# Editing a nanobody against a cubilin CUB domain

A CUB domain is a compact β-sandwich, and binding its surface poses a mixed chemical problem. This site on human cubilin combines strands and loops, with aromatic rings, charged side chains and backbone polar groups close together. A binder has to cover the greasy parts without burying polar groups unpartnered.

The cubilin target sequence: GNDNIVGTHGKVASPFWPENYPHNSNYQWTVNVNASHVVHGRILEMDIEEIQNCYYDKLRIYDGPSIHARLIGAYCGTQTESFSSTGNSLTFHFYSDSSISGKGFLLEWFAV

The starting nanobody (VHH), 122 residues long: QVQLQESGGGSVQAGGSLKLSCAASGRTDSIYDMGWFRQAPGQDREFVATIYWDGGTAYADSVKGRFTISRDNAKNTGYLQMNSLKPEDTAVYYCAATVWSGYYSAYYDLYWGQGTQVTVSS

Co-folded model of the target and the binder:
């Protein structure tokens, strides 16, 4: 799954939130804001299976318009974090395997 | 508002096939992803399959190669073709759909059907 997002603010959640996230998920969201702004956001809820430093299930956040951009971080477990882009784009990538799943994640973002 | 109505459940011998349908009504122009989940007695509800808005699919490993999810956007209906059924597939099958809330990008309200029973006898 892929989703291209434009705007000044919004939320992003794992597929079928608040139901436990699907097995074998591979979903990307790219947020694009006005060229004079950056994207700031925070993870509001997270319940992603934590095994081996997020090796299996994870939310990755990239500083740019694709997963080829600089990785800001990989998140799982019950982490809540704030994050910002350096340009006008930010990419979220959610991956899950065939193991036990959790509730997933809910985050918000703003053009700033 | 969206309502989901499952159909196509029933009893079948192991090795048989069933096709489940999930007909959506109401604000169907806002439906994004569709999926199937199941719950056996004494167990938590588990993921079976999803078909995303962009046509991508994902399956639980236990059904991969045997089940096929599809959707007909013109009819606002999702389908689950279940082949080579096993007694372990016995469960209530629930259709789910995510519907754009009208407020936030990439944030959707989750709707459920009432469930349809599938029973696979050995």
């Amino acid at each position: 799954g892929n989703d291209n997002i434009v705007g000044t603010h919004g939320k992003v959640a794992s597929p079928f939130w608040p139901e436990n996230y699907p097995h074998n998920s591979n979903y990307q969201w790219t947020v694009n804001v006005n060229a004079s702004h950056v994207v700031h956001g925070r993870i509001l809820e997270m319940d992603i299976e934590e095994i081996q430093n997020c090796y299996y299930d994870k939310l990755r956040i990239y500083d740019g318009p694709s997963i080829h951009a600089r990785l800001i971080g990989a998140y799982c477990g019950t982490q809540t974090e704030s994050f910002s882009s350096t340009g006008n784009s930010l990419t979220f990538h959610f991956y899950s395997d065939s193991s036990i799943s959790g509730k997933g994640f809910l985050l918000e973002w703003f053009a700033v | 508002q969206v309502q989901l109505q499952e159909s196509g459940g029933g009893s079948v011998q192991a090795g048989g096939s069933l096709k489940l349908s999930c007909a959506a009504s109401g604000r169907t122009d806002s439906i994004y992803d569709m999926g199937w989940f199941r719950q056996a007695p004494g167990q938590d509800r588990e993921f079976v399959a999803t078909i995303y808005w962009d046509g991508g699919t994902a399956y639980a490993d236990s059904v991969k190669g045997r089940f096929t999810i599809s959707r007909d956007n013109a009819k606002n209906t999702g389908y689950l073709q279940m082949n080579s059924l096993k007694p372990e597939d016995t469960a209530v099958y629930y259709c789910a759909a995510t519907v754009w809330s009208g407020y936030y990008s990439a944030y959707y309200d989750l709707y459920w059907g009432q469930g349809t029973q599938v029973t696979v006898s050995s």

All structures and effects on binding described here came from computation, not experiment. Numbering runs sequentially along each chain rather than following an antibody scheme.

In the starting model, the binder's D33, F37, T50, A96, T98 and L110 surrounded target F16. Framework R45 formed a salt bridge with target E19, and framework F47 rested on target P22 and H23. CDR3 lay across the strands bearing target I5, K11 and V12. Each design was made by editing the nanobody in the incumbent, the best design up to that point, and was compared with it.

## A106G

The A106G variant was predicted to bind better and became the incumbent. In CDR3, A106 had pressed against target I5 and V12, whereas glycine only grazed them. Its neighbour S105 gained hydrogen bonds to the backbone of target V6 and K11, plus contact with target W109. Removing the methyl group probably let the loop settle closer to the strands.

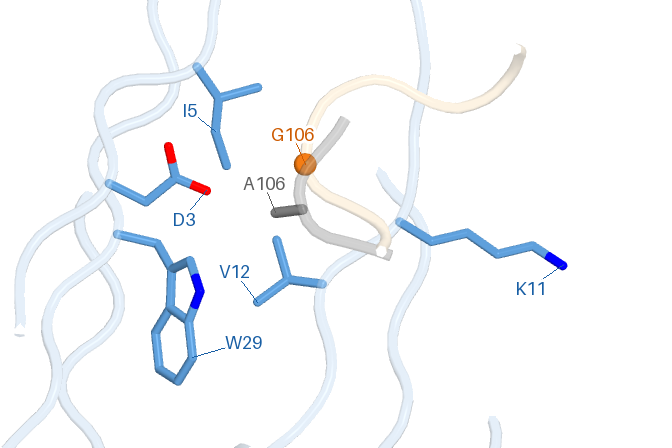
A106G beside target D3, I5, K11 and V12, with the old side chain in gray, the new residue in orange and target residues in blue. The close-ups each come from a single predicted structure, whose polar contacts are dashed; the text counts only contacts that most of the models share.

## Y32K and Y52S

Carrying Y32K and Y52S, the binder was predicted to match the incumbent, and neither edit was kept. In CDR1, K32 replaced a hydrogen bond to target D3 with a salt bridge. In CDR2, S52 gave up the tyrosine's contacts with target P15 and Y27 and scarcely reached G1. Gain and loss may have cancelled.

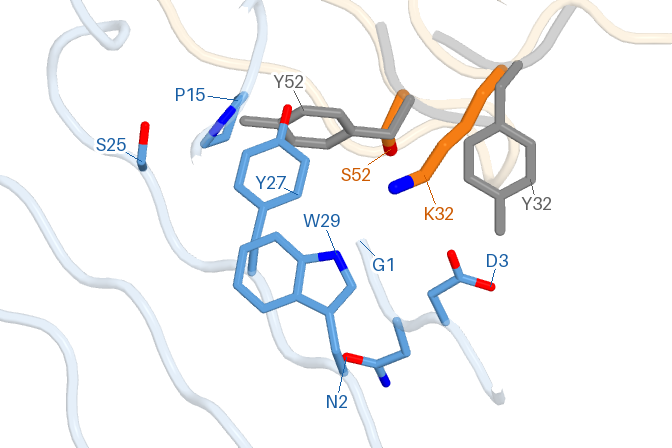
Y32K and Y52S near target G1, D3, P15 and Y27.

## A58N and S105A

With A58N and S105A, modelled binding appeared enhanced, and both were carried forward. In CDR2, A58 had hardly reached target H23 and N24, but the asparagine amide hydrogen-bonded to the backbone of both. A105 lost serine's bond to target V6 while keeping its backbone bond to K11 and its contact with W109. The new CDR2 bonds were a plausible cause, though neither edit was tested alone.

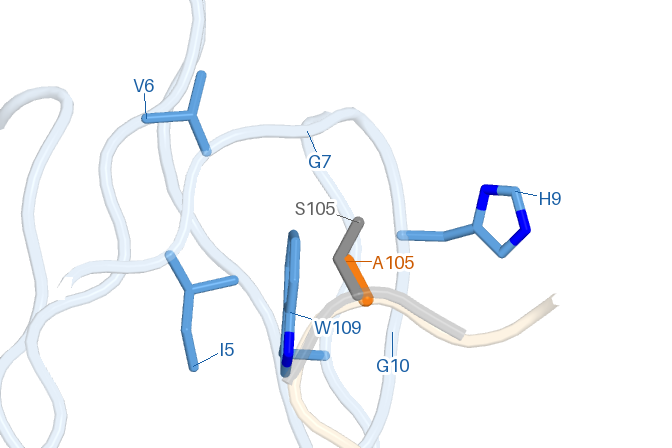
S105A near target V6, G10 and W109.

## Y52M

The Y52M variant was predicted to bind worse and was dropped. Methionine touched target G1 and Y27 as tyrosine had, but binder D54 lost its hydrogen bond to the backbone of target N2. A flexible chain may have supported this corner of CDR2 less well than the ring.

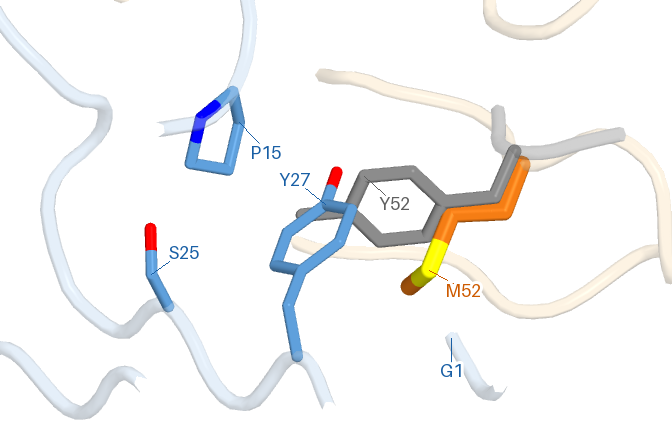
Y52M near target G1, P15 and Y27.

## Y52Q, Y103H and Y108K

Carrying Y52Q, Y103H and Y108K, the nanobody was predicted to be a stronger binder and became the incumbent. Q52 stayed against target Y27 and hydrogen-bonded to the backbone of G1. In CDR3, H103 remained at the fringe near target H9, while K108 turned a glancing contact with target D3 into a salt bridge. Binder A105 gained a backbone hydrogen bond to target W109, although Y32 and D54 lost their bonds to the target. The credit could not be divided among the edits.

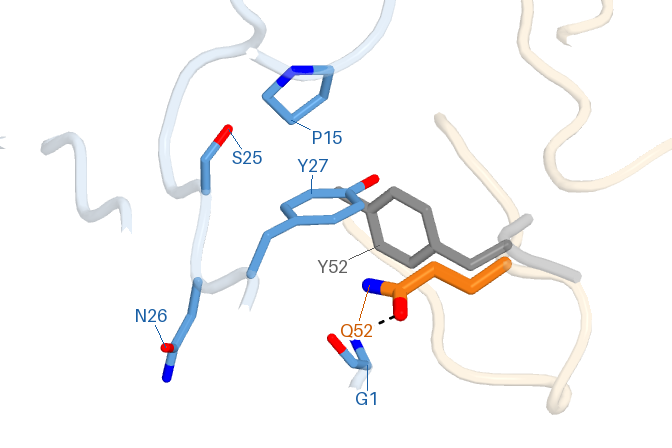
Y52Q near target G1, N26 and Y27.

## T98E

With T98E, computed binding appeared unaffected, so threonine stayed. The CDR3 glutamate kept contact with target F16 and added a hydrogen bond to its backbone. However, binder Q52 lost its hold on target G1 and Y27, and N58 lost its bond to target N24, perhaps offsetting the gain.

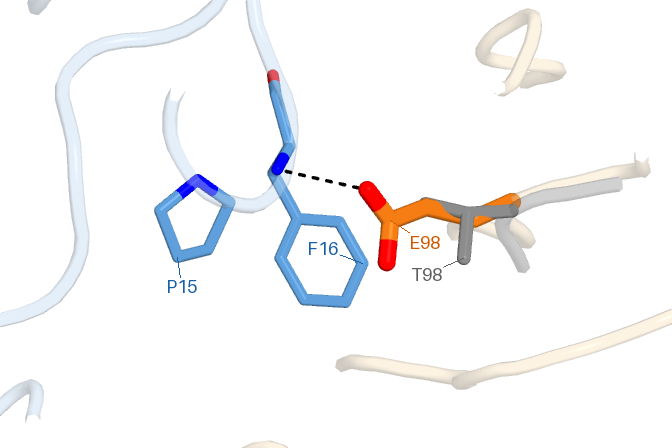
T98E beside target P15 and F16.

## A96S, T98P and L110F

The A96S, T98P and L110F variant was predicted to bind far worse and was discarded. All the replaced CDR3 residues had touched target F16, and the variant could not be placed reliably, so its contacts were unknown. A new hydroxyl, a backbone-constraining proline or a bulky ring could each have disturbed that fit.

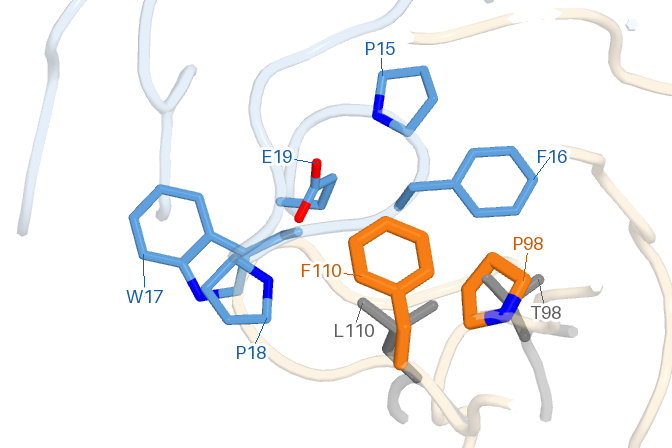
L110F and T98P laid onto the earlier design's pose, near target F16, W17 and P18.

## A105G

Carrying A105G, the nanobody was predicted to be a weaker binder, and alanine stayed. Glycine preserved the backbone bonds to target K11 and W109 but lost the nonpolar contact with W109, and binder Y104 slipped off target G10. The methyl group apparently filled useful space against the tryptophan.

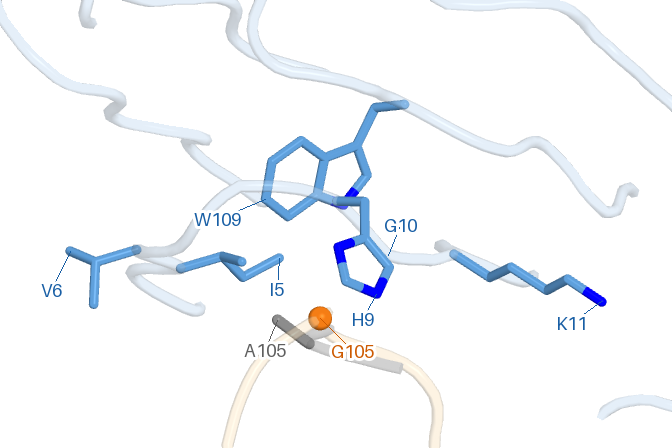
A105G near target G10, K11 and W109.

## D33L, G35K and G106L

With D33L, G35K and G106L, predicted binding fell sharply, and none was kept. In CDR1, D33 had touched target F16 and G35 had just brushed it, while G106 lay over target I5 and V12. No trustworthy complex emerged. Crowding was a plausible cause at either former glycine, as was placing a charge beside the F16 ring.

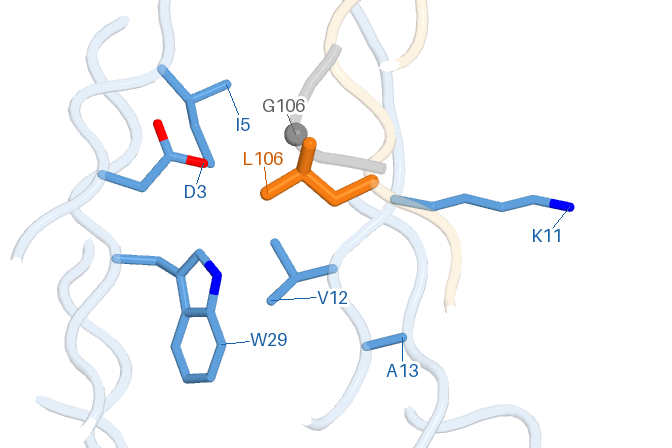
G106L laid onto the earlier design's pose, near target I5, K11 and V12.

## G35R, N58Y and Y104H

The G35R, N58Y and Y104H variant was predicted to bind far worse and was discarded. Its position on the target was too uncertain to interpret. The edits again put a long, charged residue near target F16, removed the amide that had bonded to target H23 and N24, and shrank the CDR3 ring covering target H9, G10 and K11. Any of these might have been responsible.

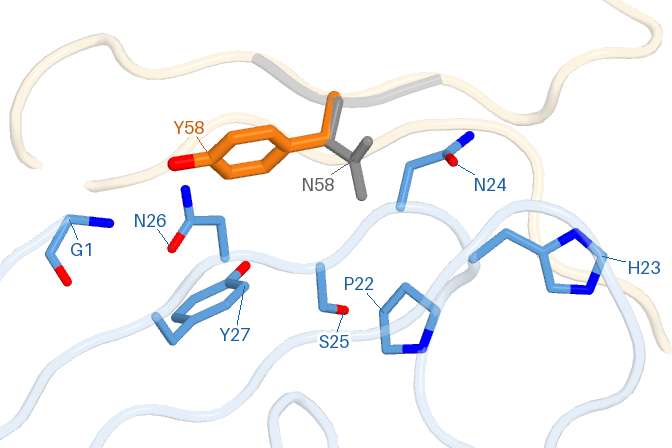
N58Y laid onto the earlier design's pose, near target H23, N24 and S25.

## Q52Y and L110I

Carrying Q52Y and L110I, the binder was expected to be weaker than the incumbent, which stayed. Tyrosine touched target G1 and Y27 and restored binder D54's bond to target N2, but lacked glutamine's bond to G1. I110 still met target F16, although binder D33 no longer did. Either edit could have caused the decline.

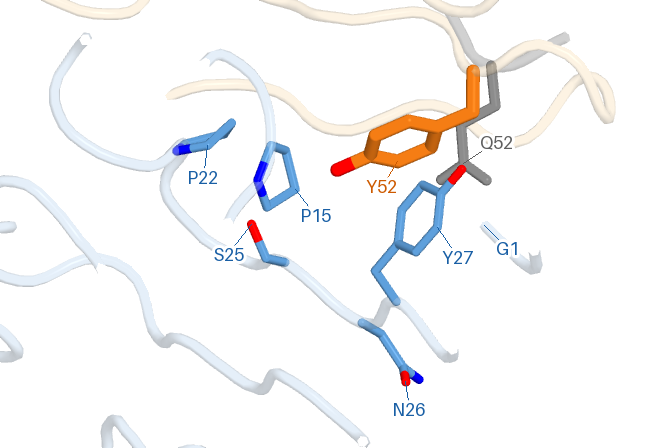
Q52Y near target G1, P15 and Y27.

## Y107N

With Y107N, modelled binding appeared diminished, and tyrosine was retained. This CDR3 residue had spanned target K11, A13, W17 and L106 while forming a backbone-to-backbone hydrogen bond with K11. Asparagine only leaned on K11, and binder A105 also lost its bond to target W109. The broad ring probably both covered a nonpolar patch and steadied the loop.

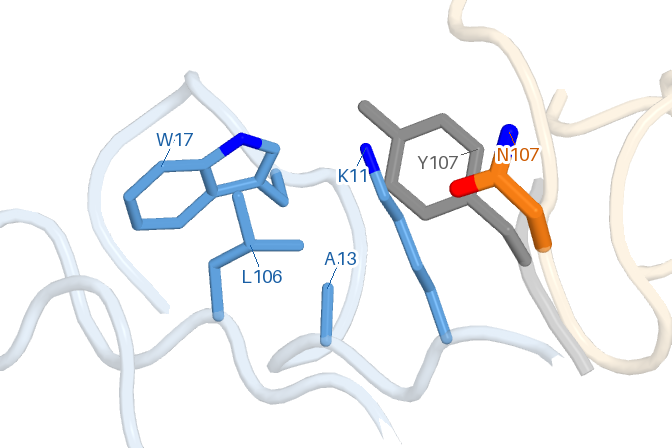
Y107N near target K11, A13, W17 and L106.

## A105L and L110V

The A105L and L110V variant was predicted to bind worse and was dropped. L105 still touched target W109 and bonded to K11, but lost the backbone bond to W109. V110 remained against target F16, while binder D33 lost that contact and N58 lost its bond to target N24. Leucine may have been too large, though the shorter residue at 110 could also have mattered.

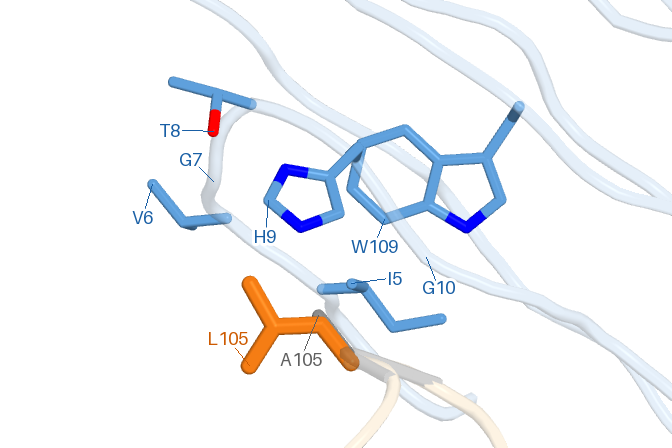
A105L near target V6, G10 and W109.

## Q52F

Carrying Q52F, the nanobody was predicted to be a weaker binder, so glutamine stayed. Phenylalanine kept contact with target Y27 but had no polar group to offer the backbone of G1. Its extra bulk apparently brought nothing to compensate.

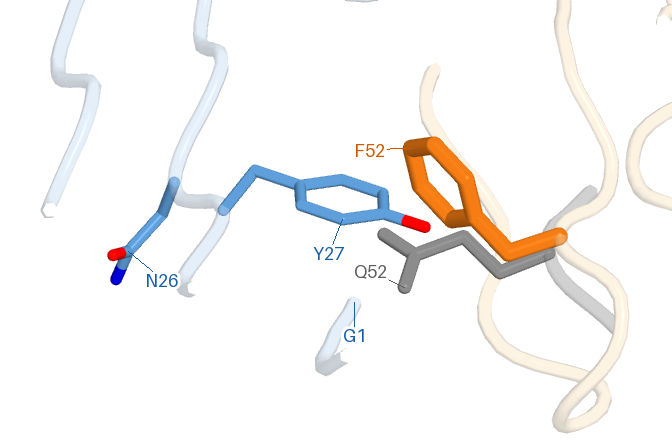
Q52F near target G1, N26 and Y27.

## G106T

With G106T, computed binding was greatly diminished, and glycine stayed. Glycine had skimmed target D3, I5, K11 and V12, whereas threonine only brushed K11. Binder Y104 lost contact with target G10 and K11, and framework D61 lost its bond to target N24. The branched side chain probably propped CDR3 away from the strands, consistent with glycine's earlier advantage over alanine.

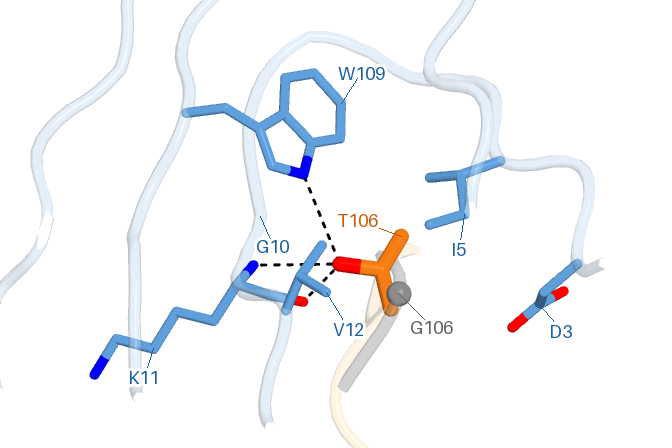
G106T near target I5, G10, K11 and V12.

## W100R

The W100R variant was predicted to bind better and became the incumbent. The CDR3 tryptophan had made no lasting contact with the target, but arginine joined binder K108 in pairing with the carboxylate of target D3. Binder D33 also gained a hydrogen bond to target Y27. A long, positive side chain evidently suited this acidic edge.

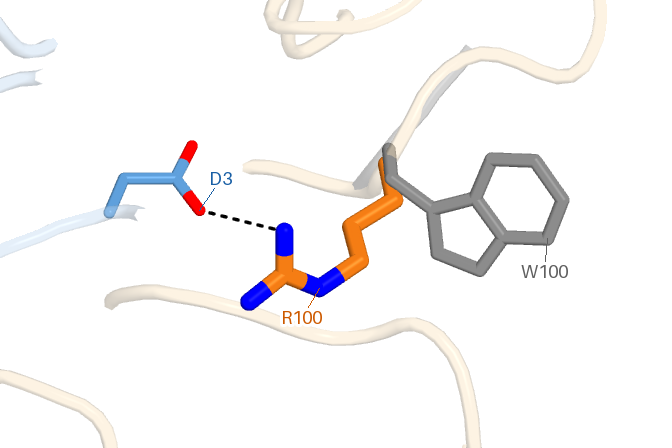
W100R near target D3.

## Q52V

Carrying Q52V, the binder was predicted to be about as strong as the incumbent, and the edit was not kept. Valine touched target G1 and Y27 without glutamine's hydrogen bond, while binder Y32 gained a bond to the backbone of target N2. The bond from position 52 therefore seemed dispensable when a compact side chain took its place.

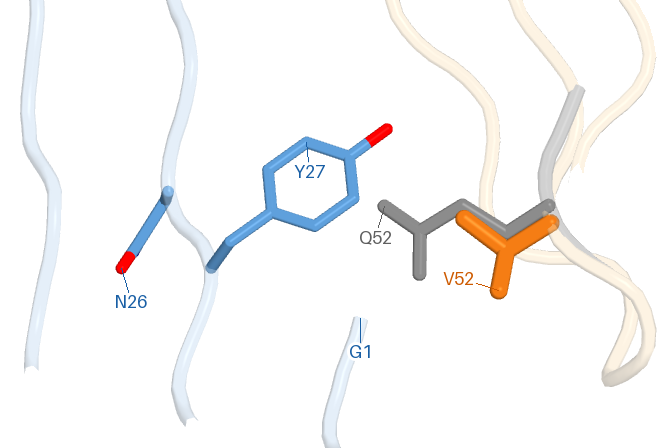
Q52V near target G1, N26 and Y27.

## The final design

The best design carried Y52Q, A58N, W100R, Y103H, S105A, A106G and Y108K. It was predicted to bind far better than the starting nanobody, and its interface was modelled with confidence.

Its sequence: QVQLQESGGGSVQAGGSLKLSCAASGRTDSIYDMGWFRQAPGQDREFVATIQWDGGTNYADSVKGRFTISRDNAKNTGYLQMNSLKPEDTAVYYCAATVRSGHYAGYKDLYWGQGTQVTVSS

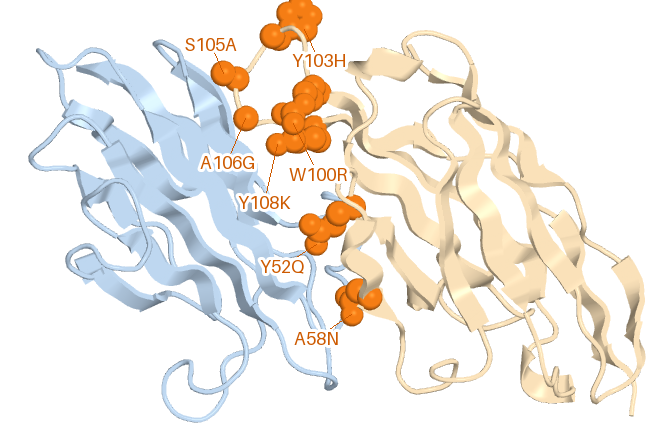
The final complex, with the target in pale blue, the binder in pale orange and side chains that differ from the start as orange spheres.

## What this target wants from a binder

The predictions favored a CDR3 lying close against the target's strands, with backbone hydrogen bonds to target K11. That meant glycine at binder 106, a small side chain such as alanine at 105 against target W109, and tyrosine at 107 across target A13, W17 and L106. Y104 covered target G10 and K11. Adding a side chain at 106, removing the one at 105 or replacing the ring at 107 with asparagine each weakened predicted binding.

At target D3, the predictions favored positive charge, most clearly arginine at binder 100, with lysine at 108 supported only in combination. In CDR2, asparagine at 58 suited the backbone near target H23, although it too was never isolated. Glutamine and valine served about equally at 52, while methionine and phenylalanine each fared worse than the residue they replaced.

Finally, the predictions favored preserving the enclosure of target F16 by binder D33, F37, T50, A96, T98 and L110, along with framework R45 at target E19 and F47 at target P22 and H23. Glutamate was tolerated at 98. Designs with a long, positive residue at 35, or with several simultaneous edits around target F16, lost any reliable binding mode, so those changes are best avoided even though no single edit could be blamed.